# Mutating a minibinder against an imm11 family protein from Corallococcus

The target is an imm11 family protein from Corallococcus, and the binder is a 91-residue minibinder. Every structure and outcome here is computed; none of the binding has been measured in an assay.

Target sequence: MNAPYPMSPQWPDRRALYDFQSNTLSLLIISRRCRDVLESGHHANIEFLPVTLLDHRGKVASPSYFIANIQGAVDCMDLERSIFRPEPLKPSTFASCSRLVLRDDRIPEDVELFRLSNGPTTYILKQSLKERLEAAGIQGAAFIPEHEYNSALY

Starting binder, the first current lead: MKKSNSYYGKVKFKFDGIDFEGLVLYNRKKETLELYLSTKDDEYEKFLLSKEYEEGDLVIEYDVKGDFLTLLIRKKKKAILMTIKLFEVEN

Predicted structure:
């Protein structure tokens, strides 16, 4: 079984560079080695855009990062079993979600990393990708079991 | 004098082999950003953003948290990301 896992940021040292790099734009910014792991499986839904990271002085902090642009979103949230507060101006998305239940029958079998349509900054990965990222020692994100997900905690 | 809602920061970066210099002017109350960019001694080009700016293949996005502005500039399938320290403009 290839279970889905919501992803949460994990940046305990604010000065460190992580493989899932911190940012306030809700972008998925990844190191080269994180990209290599993604590319070892299905990644047709992902466009990789080179990005240069600068420090406060305008000097290159790293020239070898990428924006992972996840194209599209998957409409797989079980709205009857999930507990969430809709966005007032965009009620098809949630403002907060304290219990996330996904519908496995709506998740494409061949996609390993996708965006949740109801949570536009919520990234979800399949267990197969989670295991490869963990085996490679990729840092900067935690992979949350579906039943433990709470948007207020992450 | 009245308390300022305006903040500024300096911008300097190289993109596609071209050196850019300029500044940002952030209005914290309106949540708008003015970005002024110039290449070597040229006149500044101004960009006004409420949330983002998009024209052709140029996309500019920003976010402000505390005294720091994160700025993303994307063009021709390349991007640059920077953090700019903001200083209060004195009224």
């Amino acid at each position: 079984m290839n279970a889905p896992y919501p992803m949460s940021p994990q940046w305990p040292d604010r000065r460190a560079l992580y493989d899932f790099q911190s940012n306030t734009l809700s972008l998925l910014i990844i190191s080269r080695r994180c990209r290599d792991v993604l590319e070892s499986g299905h990644h047709a839904n992902i466009e990789f855009l080179p990005v240069t990271l600068l420090d406060h002085r305008g000097k290159v902090a790293s020239p070898s990062y990428f924006i992972a642009n996840i194209q599209g979103a998957v409409d797989c949230m079980d709205l009857e079993r999930s507990i969430f507060r809709p966005e007032p101006l965009k009620p098809s998305t949630f403002a907060s979600c304290s219990r996330l239940v996904l519908r496995d029958d709506r998740i494409p079998e061949d996609v390993e990393l996708f965006r949740l349509s109801n949570g536009p900054t919520t990234y979800i990965l399949k267990q197969s990708l989670k295991e490869r990222l963990e085996a490679a020692g990729i840092q900067g994100a935690a992979f949350i079991p579906e039943h433990e997900y709470n948007s207020a905690l992450y | 004098m009245k308390k300022s809602n305006s903040y500024y920061g300096k911008v300097k970066f190289k993109f596609d082999g071209i050196d850019f210099e300029g500044l940002v002017l952030y209005n914290r109350k309106k949540e708008t950003l003015e970005l002024y960019l110039s290449t070597k001694d040229d006149e500044y080009e101004k960009f006004l953003l409420s949330k983002e700016y998009e024209e052709g293949d140029l996309v500019i996005e920003y976010d402000v948290k505390g005294d720091f502005l994160t700025l993303l500039i994307r063009k021709k399938k390349k991007a640059i990301l920077m953090t700019i320290k903001l200083f209060e403009v004195e009224n």

1. The first candidate carries Y62F/A79N. In the binder, Tyr62 on strand 6 only grazes target Leu25. Ala79 on strand 8 sits against target Val51, and its backbone hydrogen-bonds with the backbones of Pro50 and Thr52. Would Y62F/A79N help or hurt the predicted interaction with the target? Result: Hurt, by a large predicted margin, so the lead stays as it was. The model no longer places the binder reliably, so no new contacts can be read. Asparagine is bulkier and more polar than alanine, which may suit the spot beside Val51 poorly, but the two mutations are not separated here.

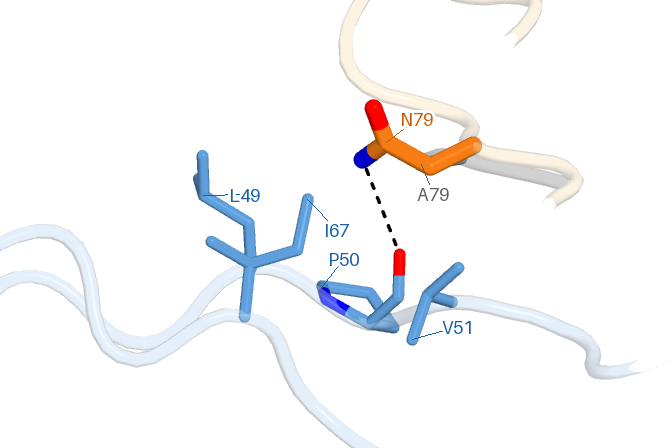
A79N in close-up, with the old side chain in gray, the new one in orange, and target residues Leu49, Pro50, Val51 and Ile67 in blue. Each close-up shows one of several predicted models, with close polar atoms joined by dashes; the text counts only contacts that most of the models share.

2. Next comes L72N/I80D. Binder Leu72, on strand 7, rests against target Leu25 and Ile67, while Ile80, on strand 8, covers Thr52 and Leu54. Hypothetically, would L72N/I80D make this binder worse at binding the target, or better? Result: Worse, and by a wide margin in the prediction; the lead is unchanged. The modelled complex loses any dependable arrangement. Both mutations put polar groups, one of them charged, where greasy side chains had met a largely greasy surface. That is a plausible reason, though the pair cannot say which change costs more.

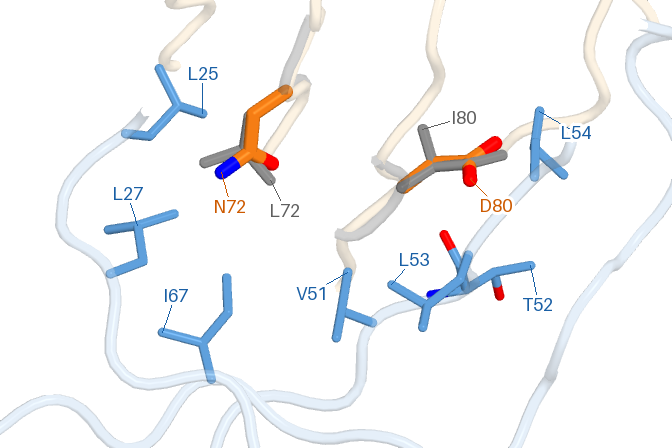
L72N and I80D laid onto the earlier design's pose, near target residues Leu25, Leu27, Val51, Thr52, Leu53, Leu54 and Ile67.

3. L72F returns to binder Leu72 and its contacts with target Leu25 and Ile67, this time keeping the side chain hydrophobic. What does L72F do to predicted binding? Result: It weakens binding in the prediction, plainly but not drastically, and the lead stays. Phe72 keeps both old contacts and adds target Leu27. More contact does not bring a better outcome here; perhaps the larger ring fits less comfortably than leucine, though the contacts alone do not show it.

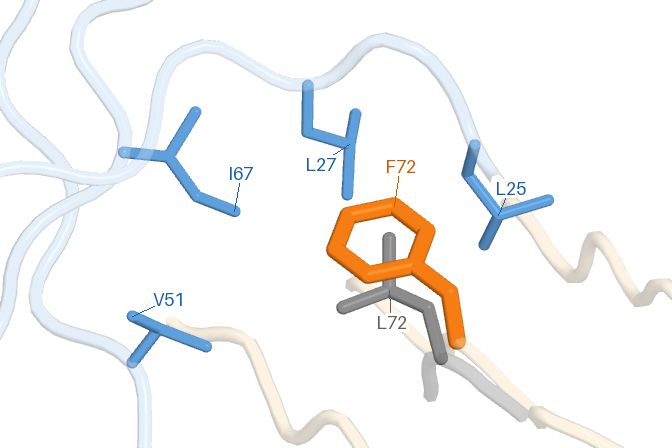
L72F in close-up, with target residues Leu25, Leu27, Val51 and Ile67.

4. The next candidate pairs that same change with a second one: L72F/K78R. Binder Leu72 touches target Leu25 and Ile67, and Lys78, on strand 8, only skims Leu49 and Pro50. Rank L72F/K78R against the current lead: which is predicted to bind the target more strongly? Result: The lead, by a large predicted margin, and it is retained. No reliable pose emerges for the variant. L72F alone is less damaging, so the extra loss seems to come with K78R, either by itself or in combination. Arginine keeps lysine's positive charge, so charge does not explain it.

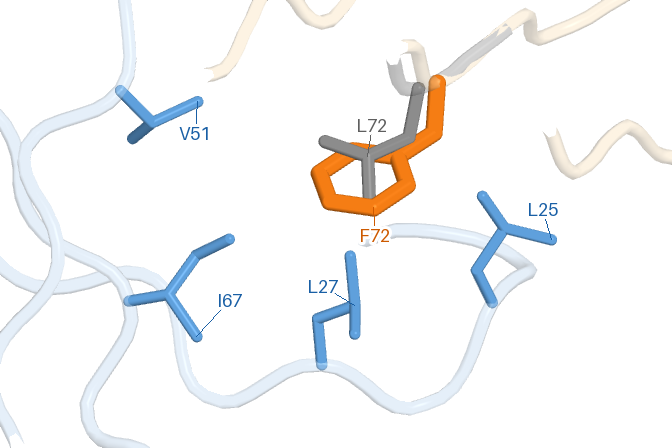
L72F as it appears in the L72F/K78R candidate, with target residues Leu25, Leu27, Val51 and Ile67.

5. K75Y changes a strand 7 residue of the binder, Lys75, that has no steady contact with the target. Does the K75Y variant represent a predicted improvement in binding? Result: No; predicted binding is about the same, and the lead is kept. Tyr75 makes no steady contact either. Elsewhere, binder Lys77 gains a salt bridge with target Glu47 while Arg74 lets go of Leu49. A position that does not meet the target can probably accept such a swap at little cost.

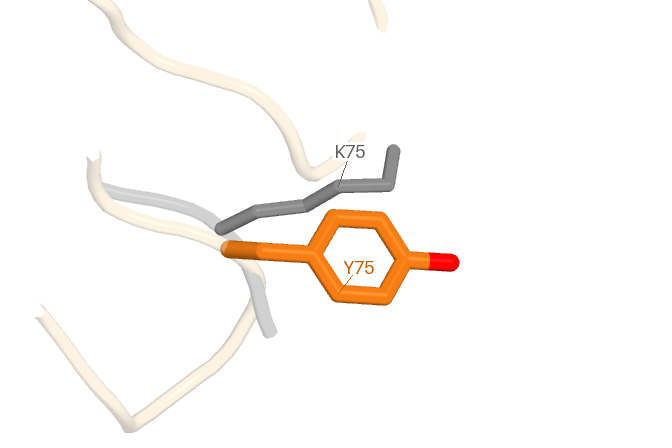
K75Y in close-up, with no target residue near enough to be drawn.

6. F13V/K78P alters two residues at the margin of the contact surface. Binder Phe13, on strand 1, lightly touches target Leu54, and Lys78 skims Leu49 and Pro50. Does F13V/K78P bring about stronger predicted binding than that of the current lead? Result: No, predicted binding weakens severely, and the lead stands. The model finds no pose it can support. Proline cannot donate a backbone hydrogen bond and often disrupts strands, so K78P may disturb the neighboring backbone pairing. The contribution of F13V remains unknown.

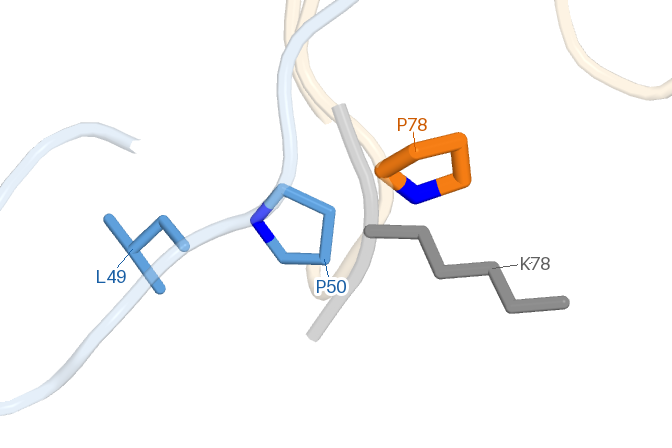
K78P in close-up, with target residues Leu49 and Pro50.

7. L81Y changes a central residue of binder strand 8. Leu81 lies against target Leu53, and its backbone hydrogen-bonds with the backbones of Thr52 and Leu54. Would L81Y help or hurt the predicted interaction? Result: Hurt, to a clear but not extreme degree, so the lead remains. Tyr81 keeps the backbone bonds and the Leu53 contact, and it also reaches target Asn23, Leu25 and Ile29. The wider contact does not pay off; one possible reason is that the tyrosine hydroxyl is poorly suited to these mostly hydrophobic surroundings.

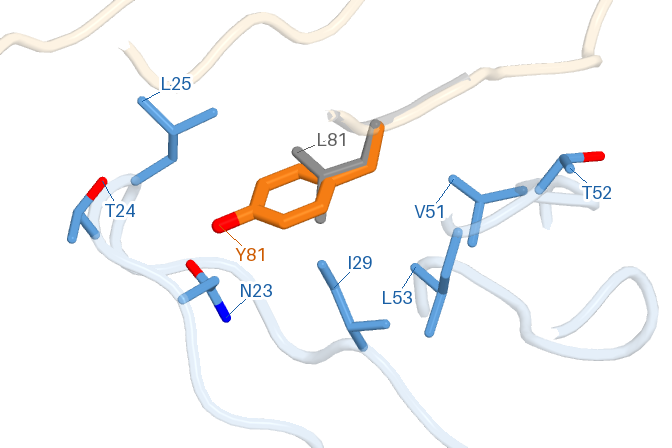
L81Y in close-up, with target residues Asn23, Thr24, Leu25, Ile29, Val51, Thr52 and Leu53.

8. F68M/L81F tries another aromatic at position 81. Binder Phe68, on strand 7, has no steady target contact; Leu81 touches target Leu53 and pairs through its backbone with Thr52 and Leu54. Hypothetically, would F68M/L81F make this binder worse at binding the target, or better? Result: Better, according to the prediction, and both mutations are carried forward. Phe81 keeps its earlier contacts and adds target Asn23 and Ile29, while Met68 still touches nothing steadily. A hydrophobic ring without a hydroxyl may suit this patch, but the gain belongs to the pair as tested.

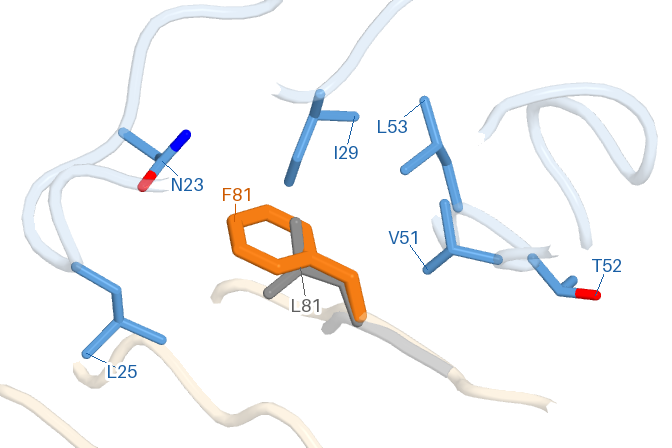
L81F in close-up, with target residues Asn23, Leu25, Ile29, Val51, Thr52 and Leu53.

9. D63I replaces a charged residue on binder strand 6. Asp63 hydrogen-bonds to target Thr24 and also rests against it. What does D63I do to predicted binding? Result: It weakens binding greatly in the prediction, and the lead does not change. The binder no longer settles into a dependable modelled position. Isoleucine's side chain cannot form a hydrogen bond, so losing the polar partner for Thr24 is a likely cause.

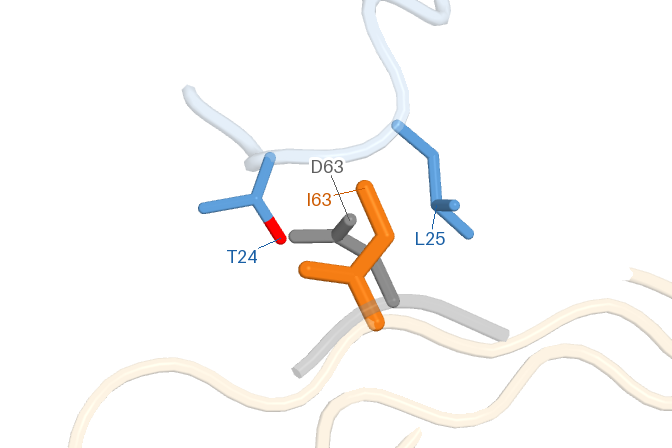
D63I in close-up, with target residues Thr24 and Leu25.

10. A79T revisits binder Ala79, which sits beside target Val51 and pairs through its backbone with Pro50 and Thr52. Rank A79T against the current lead: which is predicted to bind more strongly? Result: The lead, by a large predicted margin, and it stays in place. The variant has no trustworthy pose. Threonine, like the asparagine tried earlier, is larger and more polar than alanine, so this tight spot may favor a small, nonpolar side chain.

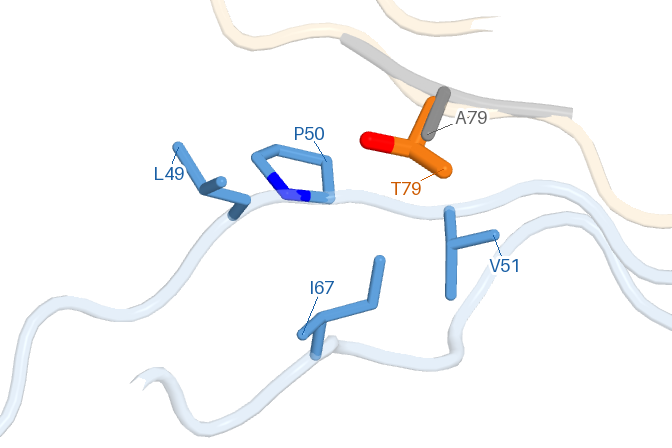
A79T laid onto the earlier design's pose, with target residues Leu49, Pro50, Val51 and Ile67.

11. K12V/T70V swaps two polar binder residues for valine. Lys12, on strand 1, brushes target Leu54 and Gly58; Thr70, on strand 7, hydrogen-bonds to Thr24 and rests against Leu25. Does the K12V/T70V variant represent a predicted improvement in binding? Result: No, it is a clear predicted regression, and the lead holds. Val12 keeps its light touches and Val70 keeps Leu25, but the hydrogen bond to Thr24 is gone. Binder Leu72 also loses Leu27, and Ile80 loses Leu54. The missing hydrogen bond is a reasonable suspect, though K12V may contribute.

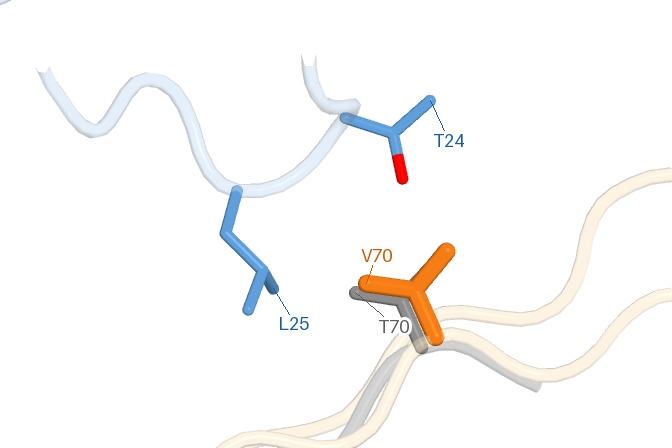
T70V in close-up, with target residues Thr24 and Leu25.

12. Y36E changes binder Tyr36, on strand 3, which has no steady contact with the target. Does Y36E bring about stronger predicted binding than that of the current lead? Result: Yes, stronger binding is predicted, and Y36E is carried forward. Glu36 does not touch the target either. Around it, binder Arg74 regains Leu49 and Ile84 meets His56, while Leu72 loses Leu27 and Lys77 loses its salt bridge with Glu47. These mixed shifts do not explain the gain.

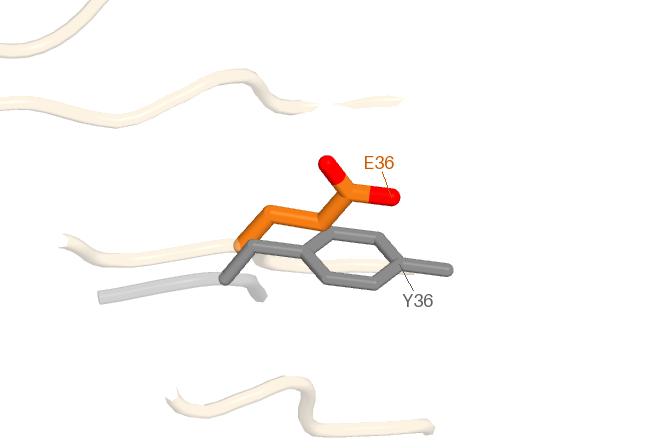
Y36E in close-up, with no target residue near enough to be drawn.

13. I80H alters binder Ile80, which in the current lead rests against target Leu54. Would I80H help or hurt the predicted interaction? Result: Hurt, and heavily so in the prediction; the lead survives unchanged. No reliable pose is left from which to read contacts. Histidine is more polar than isoleucine, a likely mismatch beside Leu54.

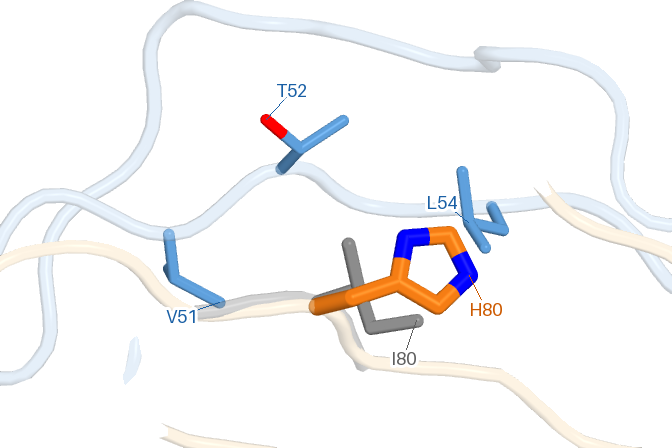
I80H laid onto the earlier design's pose, with target residues Val51, Thr52 and Leu54.

14. I84Q affects the far end of binder strand 8, where Ile84 rests against target His56. Hypothetically, would I84Q make this binder worse at binding the target, or better? Result: Neither, as far as the prediction can tell, so the lead stays. The side chain of Gln84 hydrogen-bonds to the backbone of His56 in place of the old hydrophobic contact. One kind of interaction seems to stand in for the other.

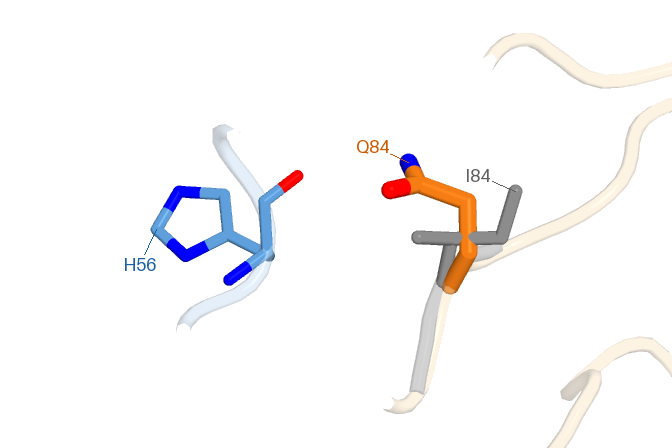
I84Q in close-up, with target residue His56.

15. F81Y adds only a hydroxyl to binder Phe81. That ring touches target Asn23, Ile29 and Leu53, while the residue's backbone pairs with Thr52 and Leu54. What does F81Y do to predicted binding? Result: It weakens binding sharply in the prediction, and the lead is kept. Tyr81 holds every one of those contacts and adds Leu25; binder Leu72 also gains Leu25, while Ile84 loses His56. Since the ring is otherwise the same, the polar hydroxyl is the likely problem.

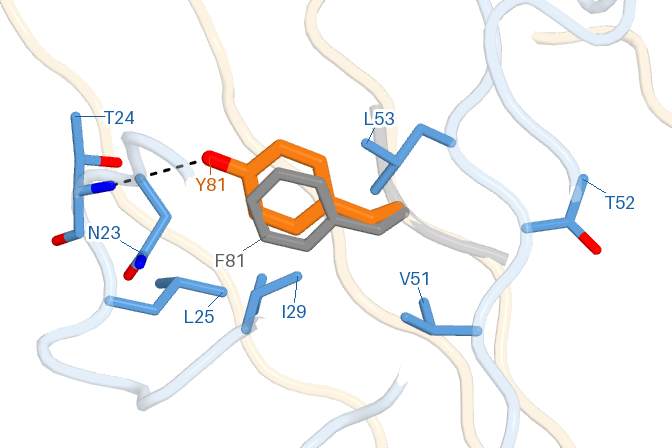
F81Y in close-up, with target residues Asn23, Thr24, Leu25, Ile29, Val51, Thr52 and Leu53.

16. V11Q changes binder Val11, on strand 1, which has no steady target contact. Rank V11Q against the current lead: which is predicted to bind the target more strongly? Result: The variant, so V11Q is carried forward. Gln11 now lightly meets target Arg57 and Gly58. Binder Leu72 regains Leu27 and Ile80 regains Thr52, though Ile84 loses His56. A polar side chain may suit this loop edge, but such light contact is thin evidence.

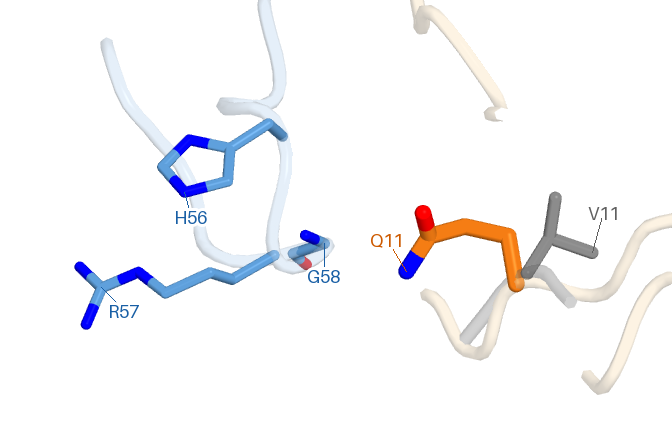
V11Q in close-up, with target residues His56, Arg57 and Gly58.

17. E21V/F81L pairs a change away from the target with a return to leucine. Binder Glu21, on strand 2, has no steady contact; Phe81 touches target Asn23, Ile29 and Leu53 and pairs through its backbone with Thr52 and Leu54. Does the E21V/F81L variant represent a predicted improvement in binding? Result: No, it is a large predicted regression, and the lead stands. Leu81 keeps the backbone bonds and Leu53 but loses Asn23 and Ile29, and binder Leu72 loses Leu27. The smaller side chain's shorter reach may matter, although E21V could share the blame.

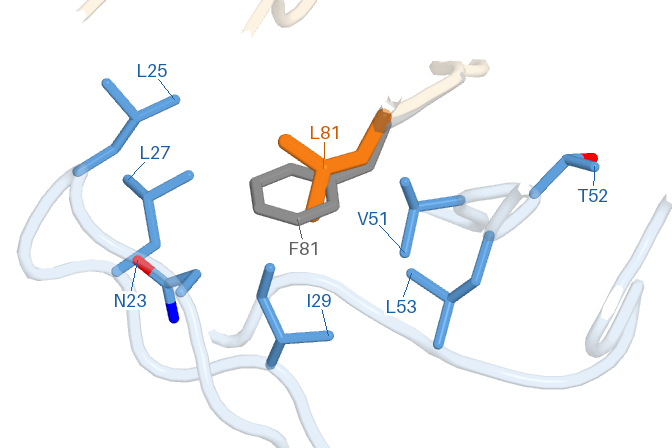
F81L in close-up, with target residues Asn23, Leu25, Leu27, Ile29, Val51, Thr52 and Leu53.

The overall best design carries V11Q/Y36E/F68M/L81F and is predicted to bind far more strongly than the starting binder.

Final binder sequence: MKKSNSYYGKQKFKFDGIDFEGLVLYNRKKETLELELSTKDDEYEKFLLSKEYEEGDLVIEYDVKGDMLTLLIRKKKKAIFMTIKLFEVEN

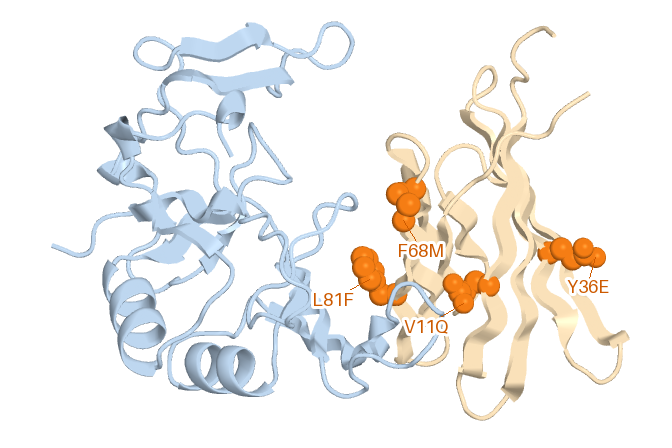
The whole final complex, with the target in pale blue, the binder in pale orange, and the side chains that differ from the start as orange spheres.

## What this target wants from a binder

The predictions favor a binder whose strand 8 pairs with target residues Pro50 to Leu54. Position 81 is the clearest lesson: phenylalanine looks best, and tyrosine does worse than either leucine or phenylalanine despite touching more of the target. Position 79 seems to want a small, nonpolar residue such as alanine, since both larger polar replacements come with heavy losses. Position 80 favors a hydrophobic side chain beside Thr52 and Leu54; histidine fails there alone, and aspartate fails as part of a pair.

On strand 7, leucine at position 72 is preferred over phenylalanine, and asparagine also fares badly, though only in a pair. Polar residues belong near target Thr24: Asp63 appears important, and Thr70 probably helps, with the doubt that its replacement was tested alongside another. Lysine at 78 is best left alone, as both pairs that change it collapse.

Away from this core there is more freedom. Position 84 accepts either a hydrophobic or a hydrogen-bonding side chain, and position 75 tolerates tyrosine. Glutamine at 11 and glutamate at 36 are both favored, the latter for reasons the contacts do not reveal. Above all, the predictions warn against polar groups in the hydrophobic patch, and against assuming that more contacts mean stronger binding.